# Tuning a minibinder against a STAS domain

Our target is a STAS domain-containing protein from an Acidobacteriota bacterium. The site is a largely helical surface, with hydrophobic side chains bordered by charged ones.

Target sequence: MEDSLQLNLEILAEQGIALIRCRGQLKFGKESQLLKKCVDSVLSQFSICVLSLTAIHQIDARGLGTLVACMEKSRSLGCLLLIGGASDKVRDLLRITRLNTVFEIYSSEFEAMQACGQAA

We begin with a binder of 74 residues that meets this site with two helices.

Starting binder: NEEFERALRAFQRFLRRMVRRIRRVIRLMRRRGFSARLERELRRLERELFRAMRAFIDEYADDLDEEGLEMAEQ

Predicted complex (target, then binder):
Amino acid sequence: MEDSLQLNLEILAEQGIALIRCRGQLKFGKESQLLKKCVDSVLSQFSICVLSLTAIHQIDARGLGTLVACMEKSRSLGCLLLIGGASDKVRDLLRITRLNTVFEIYSSEFEAMQACGQAA
Amino acid sequence: NEEFERALRAFQRFLRRMVRRIRRVIRLMRRRGFSARLERELRRLERELFRAMRAFIDEYADDLDEEGLEMAEQ
Repeated sequence: MEDSLQLNLEILAEQGIALIRCRGQLKFGKESQLLKKCVDSVLSQFSICVLSLTAIHQIDARGLGTLVACMEKSRSLGCLLLIGGASDKVRDLLRITRLNTVFEIYSSEFEAMQACGQAA
Repeated sequence: NEEFERALRAFQRFLRRMVRRIRRVIRLMRRRGFSARLERELRRLERELFRAMRAFIDEYADDLDEEGLEMAEQ
């Protein structure tokens, strides 16, 4: 019945900022759908969300499309969604497509959290 | 793949143009304060941007996946 998911999500909250740590891969509909649902839920409670992708070792076009959908949702709600660290694969794909000019991407989770403090 | 490369360059140009237009609207809103007209323009631009981003990713998913595979083999 339940397929083995290749994505693990850890949600932390600190000082009004939600942090989602992602581990595994952003492929297939189920993993991508799980992430989207998680982000939507977090954005219903927090106006600032940091999505940490440093432990994501694989992403495909459906995973990229999910990140776009998450960003679109955040913009529609007036929320801030930051990408706090990205693996080389995710970073390269975003650079090649130039989607890095649309997303707020930081080199690390720590730097994204600092940016949230300065934006306040 | 020449078709994908041509589409990718066109998409990159579109993104650059849209980001510049959106930033211009945001700067005007900061300078002039609230404006219903500027807010409507911003939302229109963002809808166009995200629609195009989704369309490009959907249309060229296989090519994007191949590009990612090439990077992984390095």

Every structure and binding effect we discuss is computed, not measured in a laboratory. Each trial mutates the best design so far, which we call the template.

## 1. Arg54His

Arg54, on the binder's second helix, forms a salt bridge with the target's Glu72. Arg54His is predicted to make the design bind better. Histidine hydrogen-bonds to Glu72 and also rests against the target's Val68 and Ala69, so its compact ring probably offers packing while keeping a polar partner. This becomes our template.

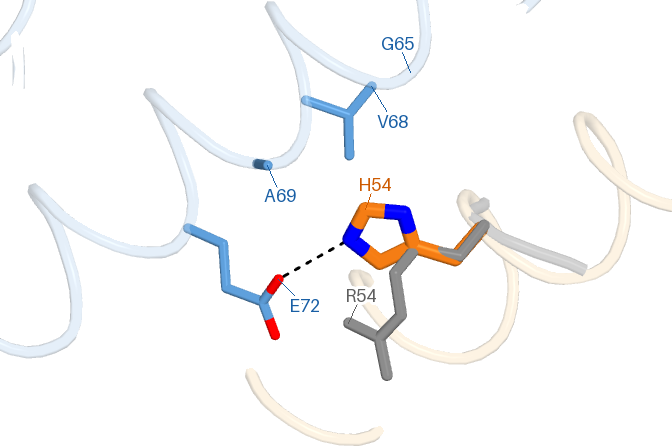
Arg54His near target Val68, Ala69 and Glu72, with the old side chain gray, the new one orange and target residues blue. These views use one predicted model apiece and draw its polar contacts as dashes; the text goes by what most predictions agree on, which may be fewer bonds.

## 2. Val19Leu

On the first helix, Val19 only grazes the target's Thr101 and Val102. In terms of predicted binding, Val19Leu is on par with the template. Leucine settles against Thr101, but this peripheral contact seems to add little, so valine stays.

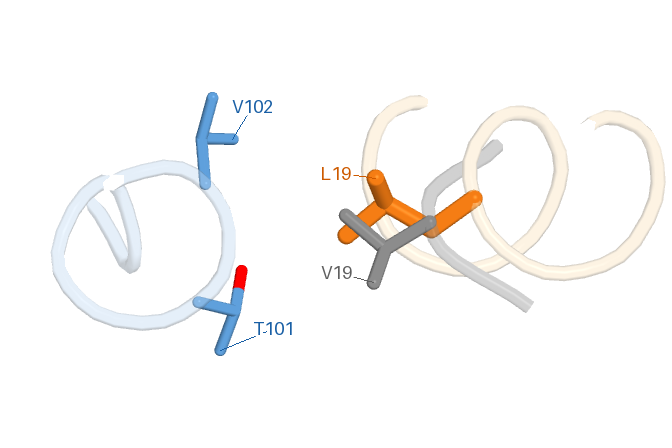
Val19Leu beside target Thr101 and Val102.

## 3. Leu8Tyr

Leu8, early in the first helix, leans on the target's Ile96. We try Leu8Tyr, and against the template the prediction is far worse. Tyrosine still touches Ile96 and hydrogen-bonds to its backbone, but three contacts elsewhere disappear, including binder Leu15 with target Leu99. The bulky ring may unsettle its neighbors.

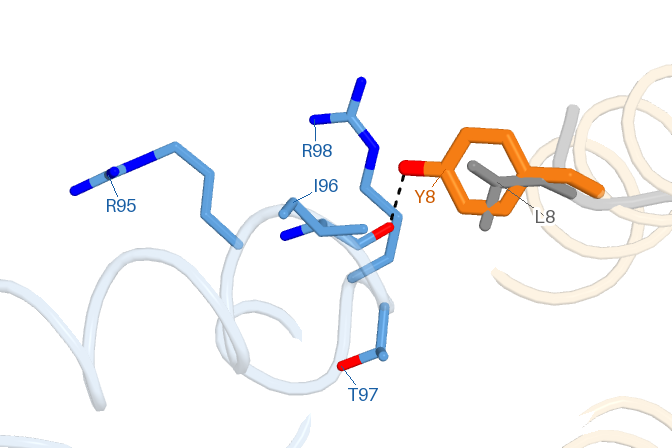
Leu8Tyr near target Ile96, Thr97 and Arg98.

## 4. Glu48Arg

Glu48, on the second helix, has no lasting contact with the target. With Glu48Arg, the design is expected to bind no differently. Arginine finds no partner either, which probably explains why reversing the charge matters so little. We keep glutamate.

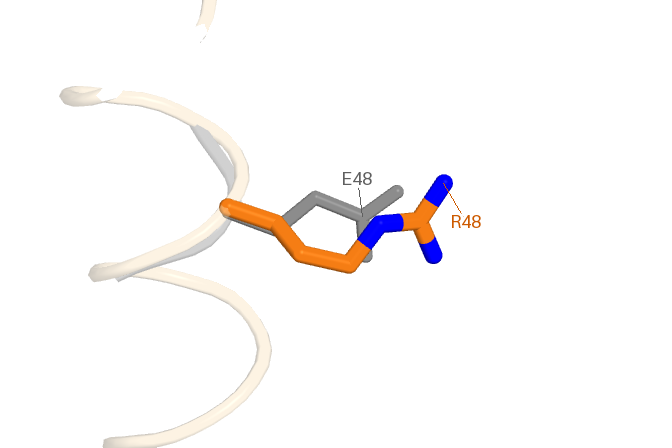
Glu48Arg, with no target residue close enough to draw.

## 5. Asp65Val

Asp65, on the second helix, hydrogen-bonds to the backbone of target Ala61, while sitting near the like charge of target Asp60. For modelled binding, Asp65Val is far inferior to the template. Valine merely brushes the target's Asp60, Ala61 and Leu93, and nearby packing shifts toward its Thr97. Losing the hydrogen bond may outweigh any relief from repulsion.

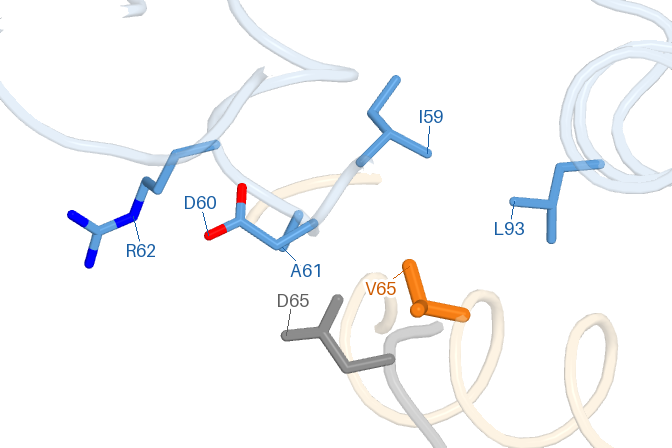
Asp65Val near target Asp60, Ala61 and Leu93.

## 6. Glu67Leu

Glu67, also on the second helix, lies against the target's Ile96. Comparing Glu67Leu with the template, we get an equivalent prediction. Leucine only skims the target's Leu93 and Ile96, though a few contacts appear elsewhere. A greasier side chain apparently gains little without fitting closely, and the template stands.

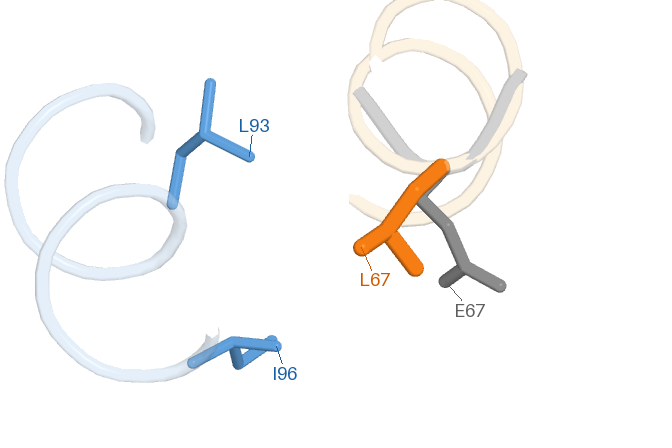
Glu67Leu beside target Leu93 and Ile96.

## 7. Leu15Phe

Back on the first helix, Leu15 nestles against the target's Arg98 and Leu99. Leu15Phe is predicted to make the design bind far worse. The ring keeps both partners and reaches target Val102, but binder Met53 loses its own contact with that valine. Phenylalanine may be crowding a space that is already well filled.

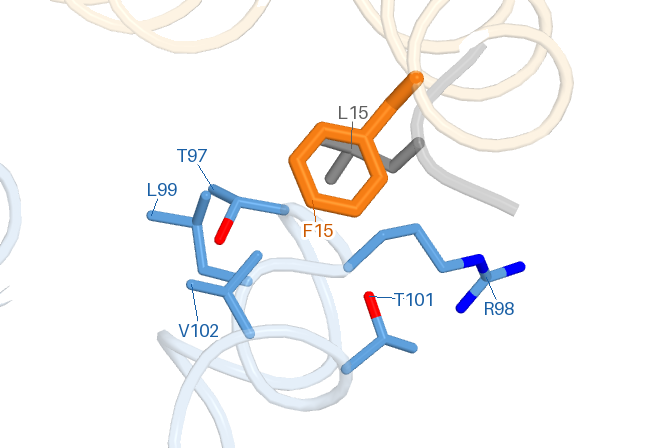
Leu15Phe near target Arg98, Leu99 and Val102.

## 8. Asp65Glu

We return to Asp65 and its hydrogen bond to the backbone of target Ala61. In predicted binding, Asp65Glu is inferior to the template. Glutamate touches the target's Asp60 and Ala61, keeping the like charge but losing the hydrogen bond. One extra carbon seems enough to misplace the carboxylate.

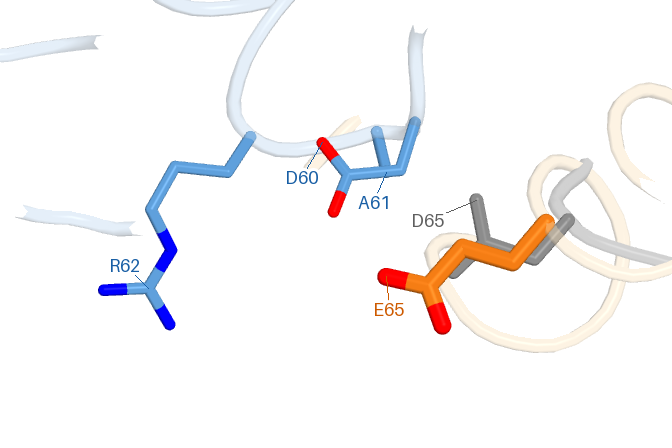
Asp65Glu beside target Asp60, Ala61 and Arg62.

## 9. Met53Tyr

Met53, on the second helix, fits among the target's Val68, Leu99 and Val102. Set against the template, Met53Tyr comes out far worse in the prediction. Tyrosine retains those partners and hydrogen-bonds to the backbone of target Thr97, Arg98 and Leu99, yet binder Leu15 loses touch with Leu99. This hydrophobic patch probably accommodates a flexible chain more easily than a rigid, polar-tipped ring.

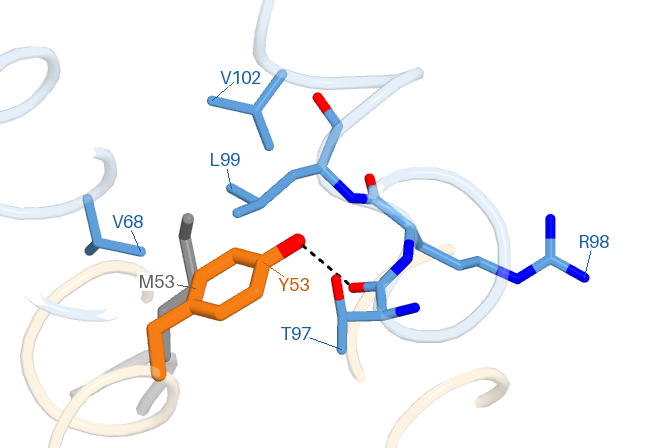
Met53Tyr among target Val68, Thr97, Arg98, Leu99 and Val102.

## 10. Leu64Ser

The binder's Leu64, on the second helix, rests on the target's Ala61. With Leu64Ser, the design is expected to bind far worse. The modelled complex is too uncertain for us to read new contacts. Plausibly, small, polar serine removes hydrophobic support for this end of the interface.

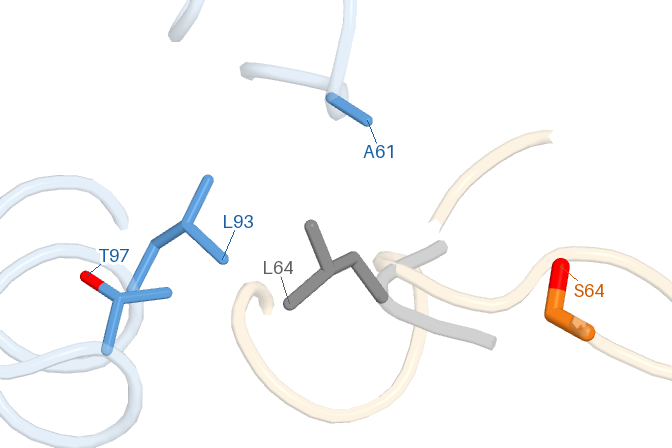
Leu64Ser laid onto the earlier design's pose, near target Ala61, Leu93 and Thr97.

## 11. Gln12Met

Gln12, on the first helix, hydrogen-bonds to the backbone of target Ile96 and lies along target Arg98. For computed binding, Gln12Met is far inferior to the template. Methionine keeps the Arg98 contact but loses the hydrogen bond, and binder Leu15 parts from target Leu99. The amide likely helps hold this helix in place.

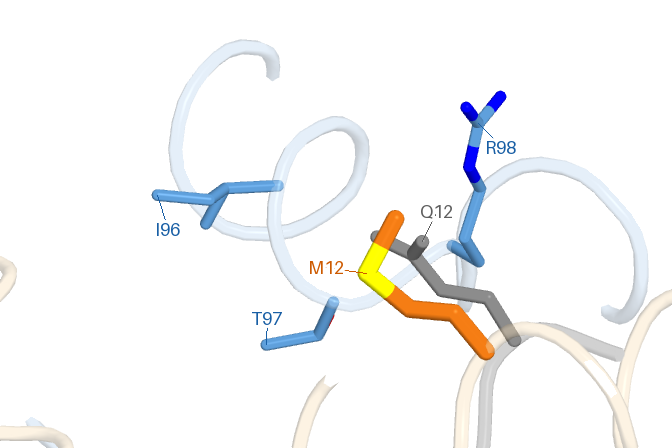
Gln12Met beside target Ile96, Thr97 and Arg98.

## 12. Ala61Gly

The binder has its own Ala61, on the second helix, lightly touching the target's Ala61 and Arg62. Ala61Gly versus the template gives about the same prediction. Glycine just grazes target Ala61, and some contacts shift elsewhere. The methyl group seems to contribute little, and we retain alanine.

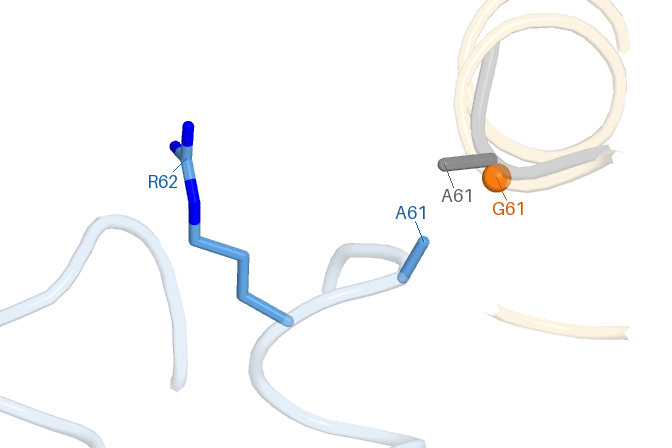
Binder Ala61Gly opposite target Ala61 and Arg62.

## 13. Phe50Tyr

Phe50, on the second helix, covers the target's Val68, Met71, Glu72 and Arg75. Phe50Tyr is predicted to leave binding much as it is. Tyrosine keeps all four partners, suggesting that the ring does the work and the hydroxyl is simply tolerated. Phenylalanine remains.

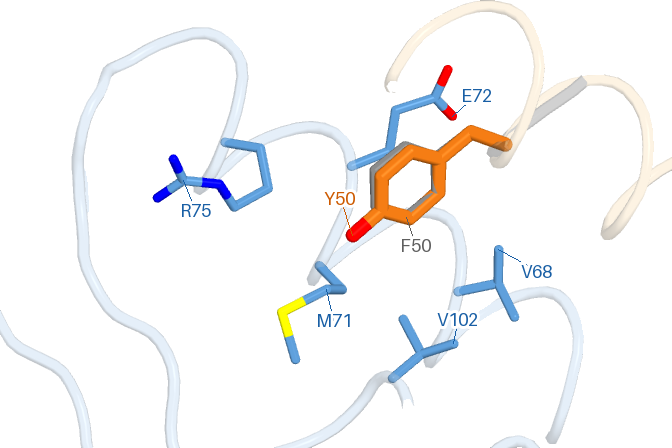
Phe50Tyr against target Val68, Met71, Glu72 and Arg75.

## 14. Glu46Lys

One helical turn earlier, binder Glu46 lies against target Arg75 and forms a salt bridge with it. In terms of expected binding, Glu46Lys falls below the template. Lysine holds no stable contact with the target, presumably because we have exchanged an attractive pair for two positive charges.

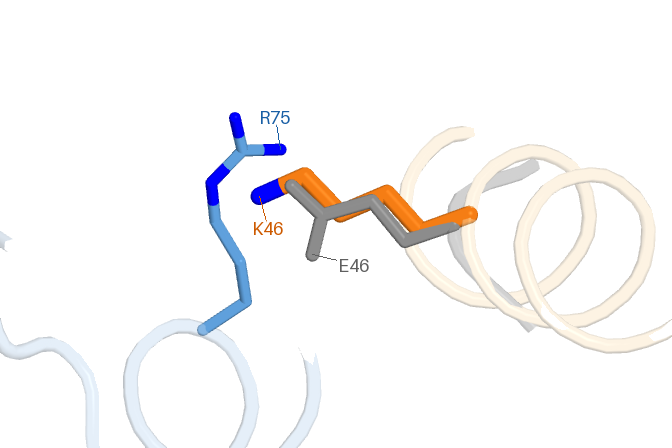
Glu46Lys near target Arg75.

## 15. Leu15Gln

We revisit Leu15, which contacts the target's Arg98 and Leu99. For Leu15Gln against the template, the prediction is worse. Glutamine still touches Arg98 and hydrogen-bonds to the backbone of target Thr97 and Arg98, but gives up Leu99. Taken with phenylalanine, this suggests the position needs both leucine's moderate size and its hydrophobicity.

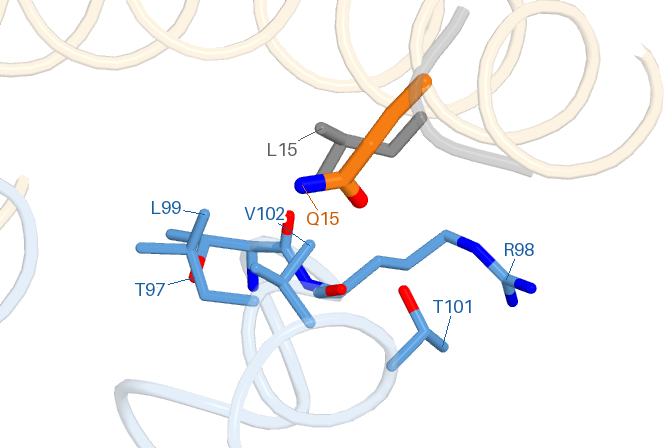
Leu15Gln near target Thr97, Arg98 and Leu99.

## 16. Asp65Gln

Here again is Asp65, bonded to the backbone of target Ala61 and close to target Asp60. Asp65Gln is predicted to make the design bind worse. Glutamine removes the like charge and keeps the hydrogen bond, but binder Leu64 loses contact with target Ala61. So the bond alone is not enough: all three replacements suggest that aspartate's short, polar shape matters.

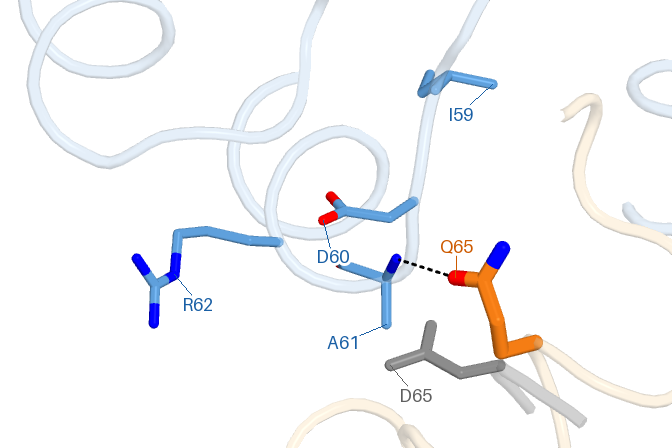
Asp65Gln beside target Asp60, Ala61 and Arg62.

## 17. Gly68Ala

Gly68, within the binder's second helix, makes no persistent target contact. In predicted binding, Gly68Ala is superior to the template. The new methyl group lightly touches the target's Leu93 and Ile96, while binder Leu64 gains target Thr97 and binder Ala72 loses target Lys89. These modest changes hardly explain the gain, but alanine may also steady the helix. We carry it forward alongside His54.

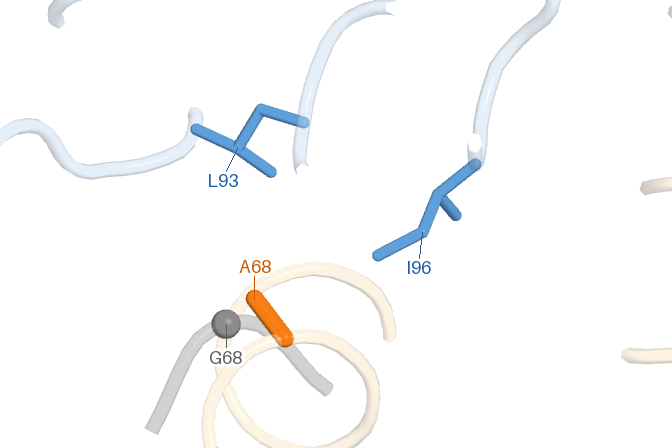
Gly68Ala near target Leu93 and Ile96.

## 18. Ile26Glu

Ile26, on the first helix, does not regularly reach the target. Measured against the new template's prediction, Ile26Glu is equivalent. Glutamate forms a salt bridge with target Arg75, which may add little because binder Glu46 already pairs with that arginine. We keep isoleucine.

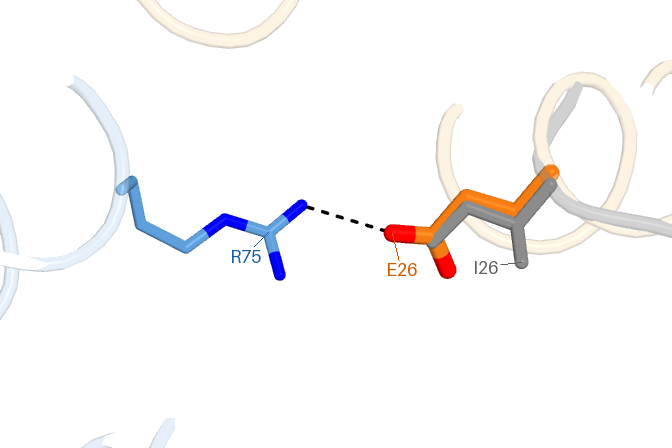
Ile26Glu near target Arg75.

## 19. Gln12Ala

Recall that binder Gln12 touches target Arg98 and hydrogen-bonds to the backbone of target Ile96. With Gln12Ala, the design is expected to bind worse. Alanine still meets Arg98, but the hydrogen bond goes, and binder Leu15 again loses target Leu99. Both a long and a short nonpolar replacement now point to the amide as the likely anchor.

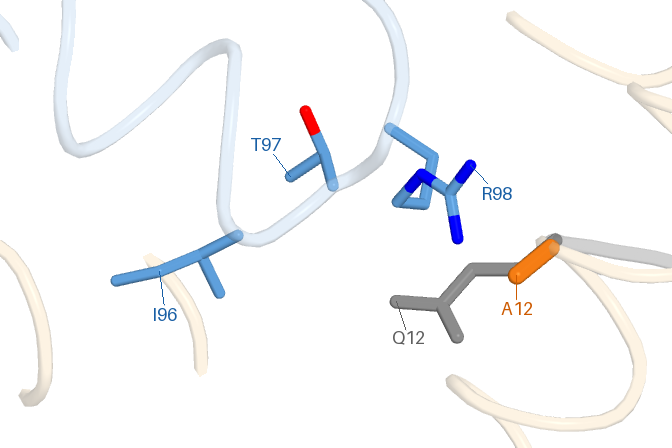
Gln12Ala beside target Ile96, Thr97 and Arg98.

## What this target wants

Our best design is Arg54His + Gly68Ala, predicted to bind far better than the start, with a confidently modelled interface.

Final binder: NEEFERALRAFQRFLRRMVRRIRRVIRLMRRRGFSARLERELRRLERELFRAMHAFIDEYADDLDEEALEMAEQ

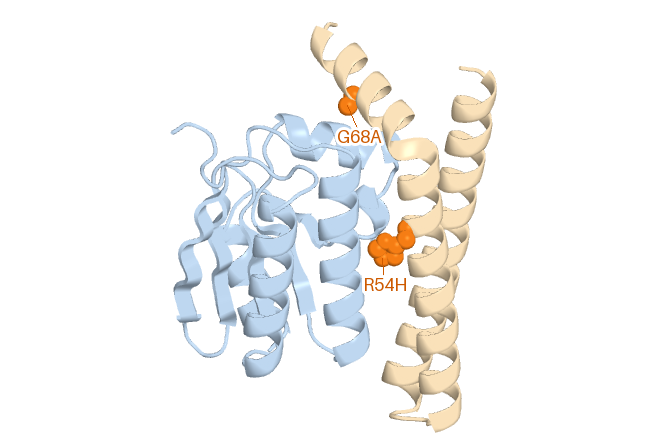
The final complex, with the target pale blue, the binder pale orange and the side chains that differ from the start as orange spheres.

The predictions favor hydrophobic side chains of moderate size: binder Leu8 on target Ile96, Leu15 and Met53 around target Leu99, and Leu64 against target Ala61 and Thr97. Binder position 50 accepts phenylalanine or tyrosine over target Val68 and Met71. The binder's Phe11, Ile57 and Met71 also contribute contacts, though we have not varied them.

Around that packing, the predictions favor well-placed polar groups: binder Gln12 and Asp65 bonding to target backbone, Glu46 facing target Arg75, and His54 reaching target Glu72. They also prefer alanine to glycine at binder position 68.

They argue against aromatic rings at binder positions 8, 15 and 53, polar replacements at 15 and 64, a positive charge at 46, and giving up Gln12 or Asp65. In these models, an added hydrogen bond or salt bridge guarantees nothing, and the fit of the neighboring side chains appears to matter more.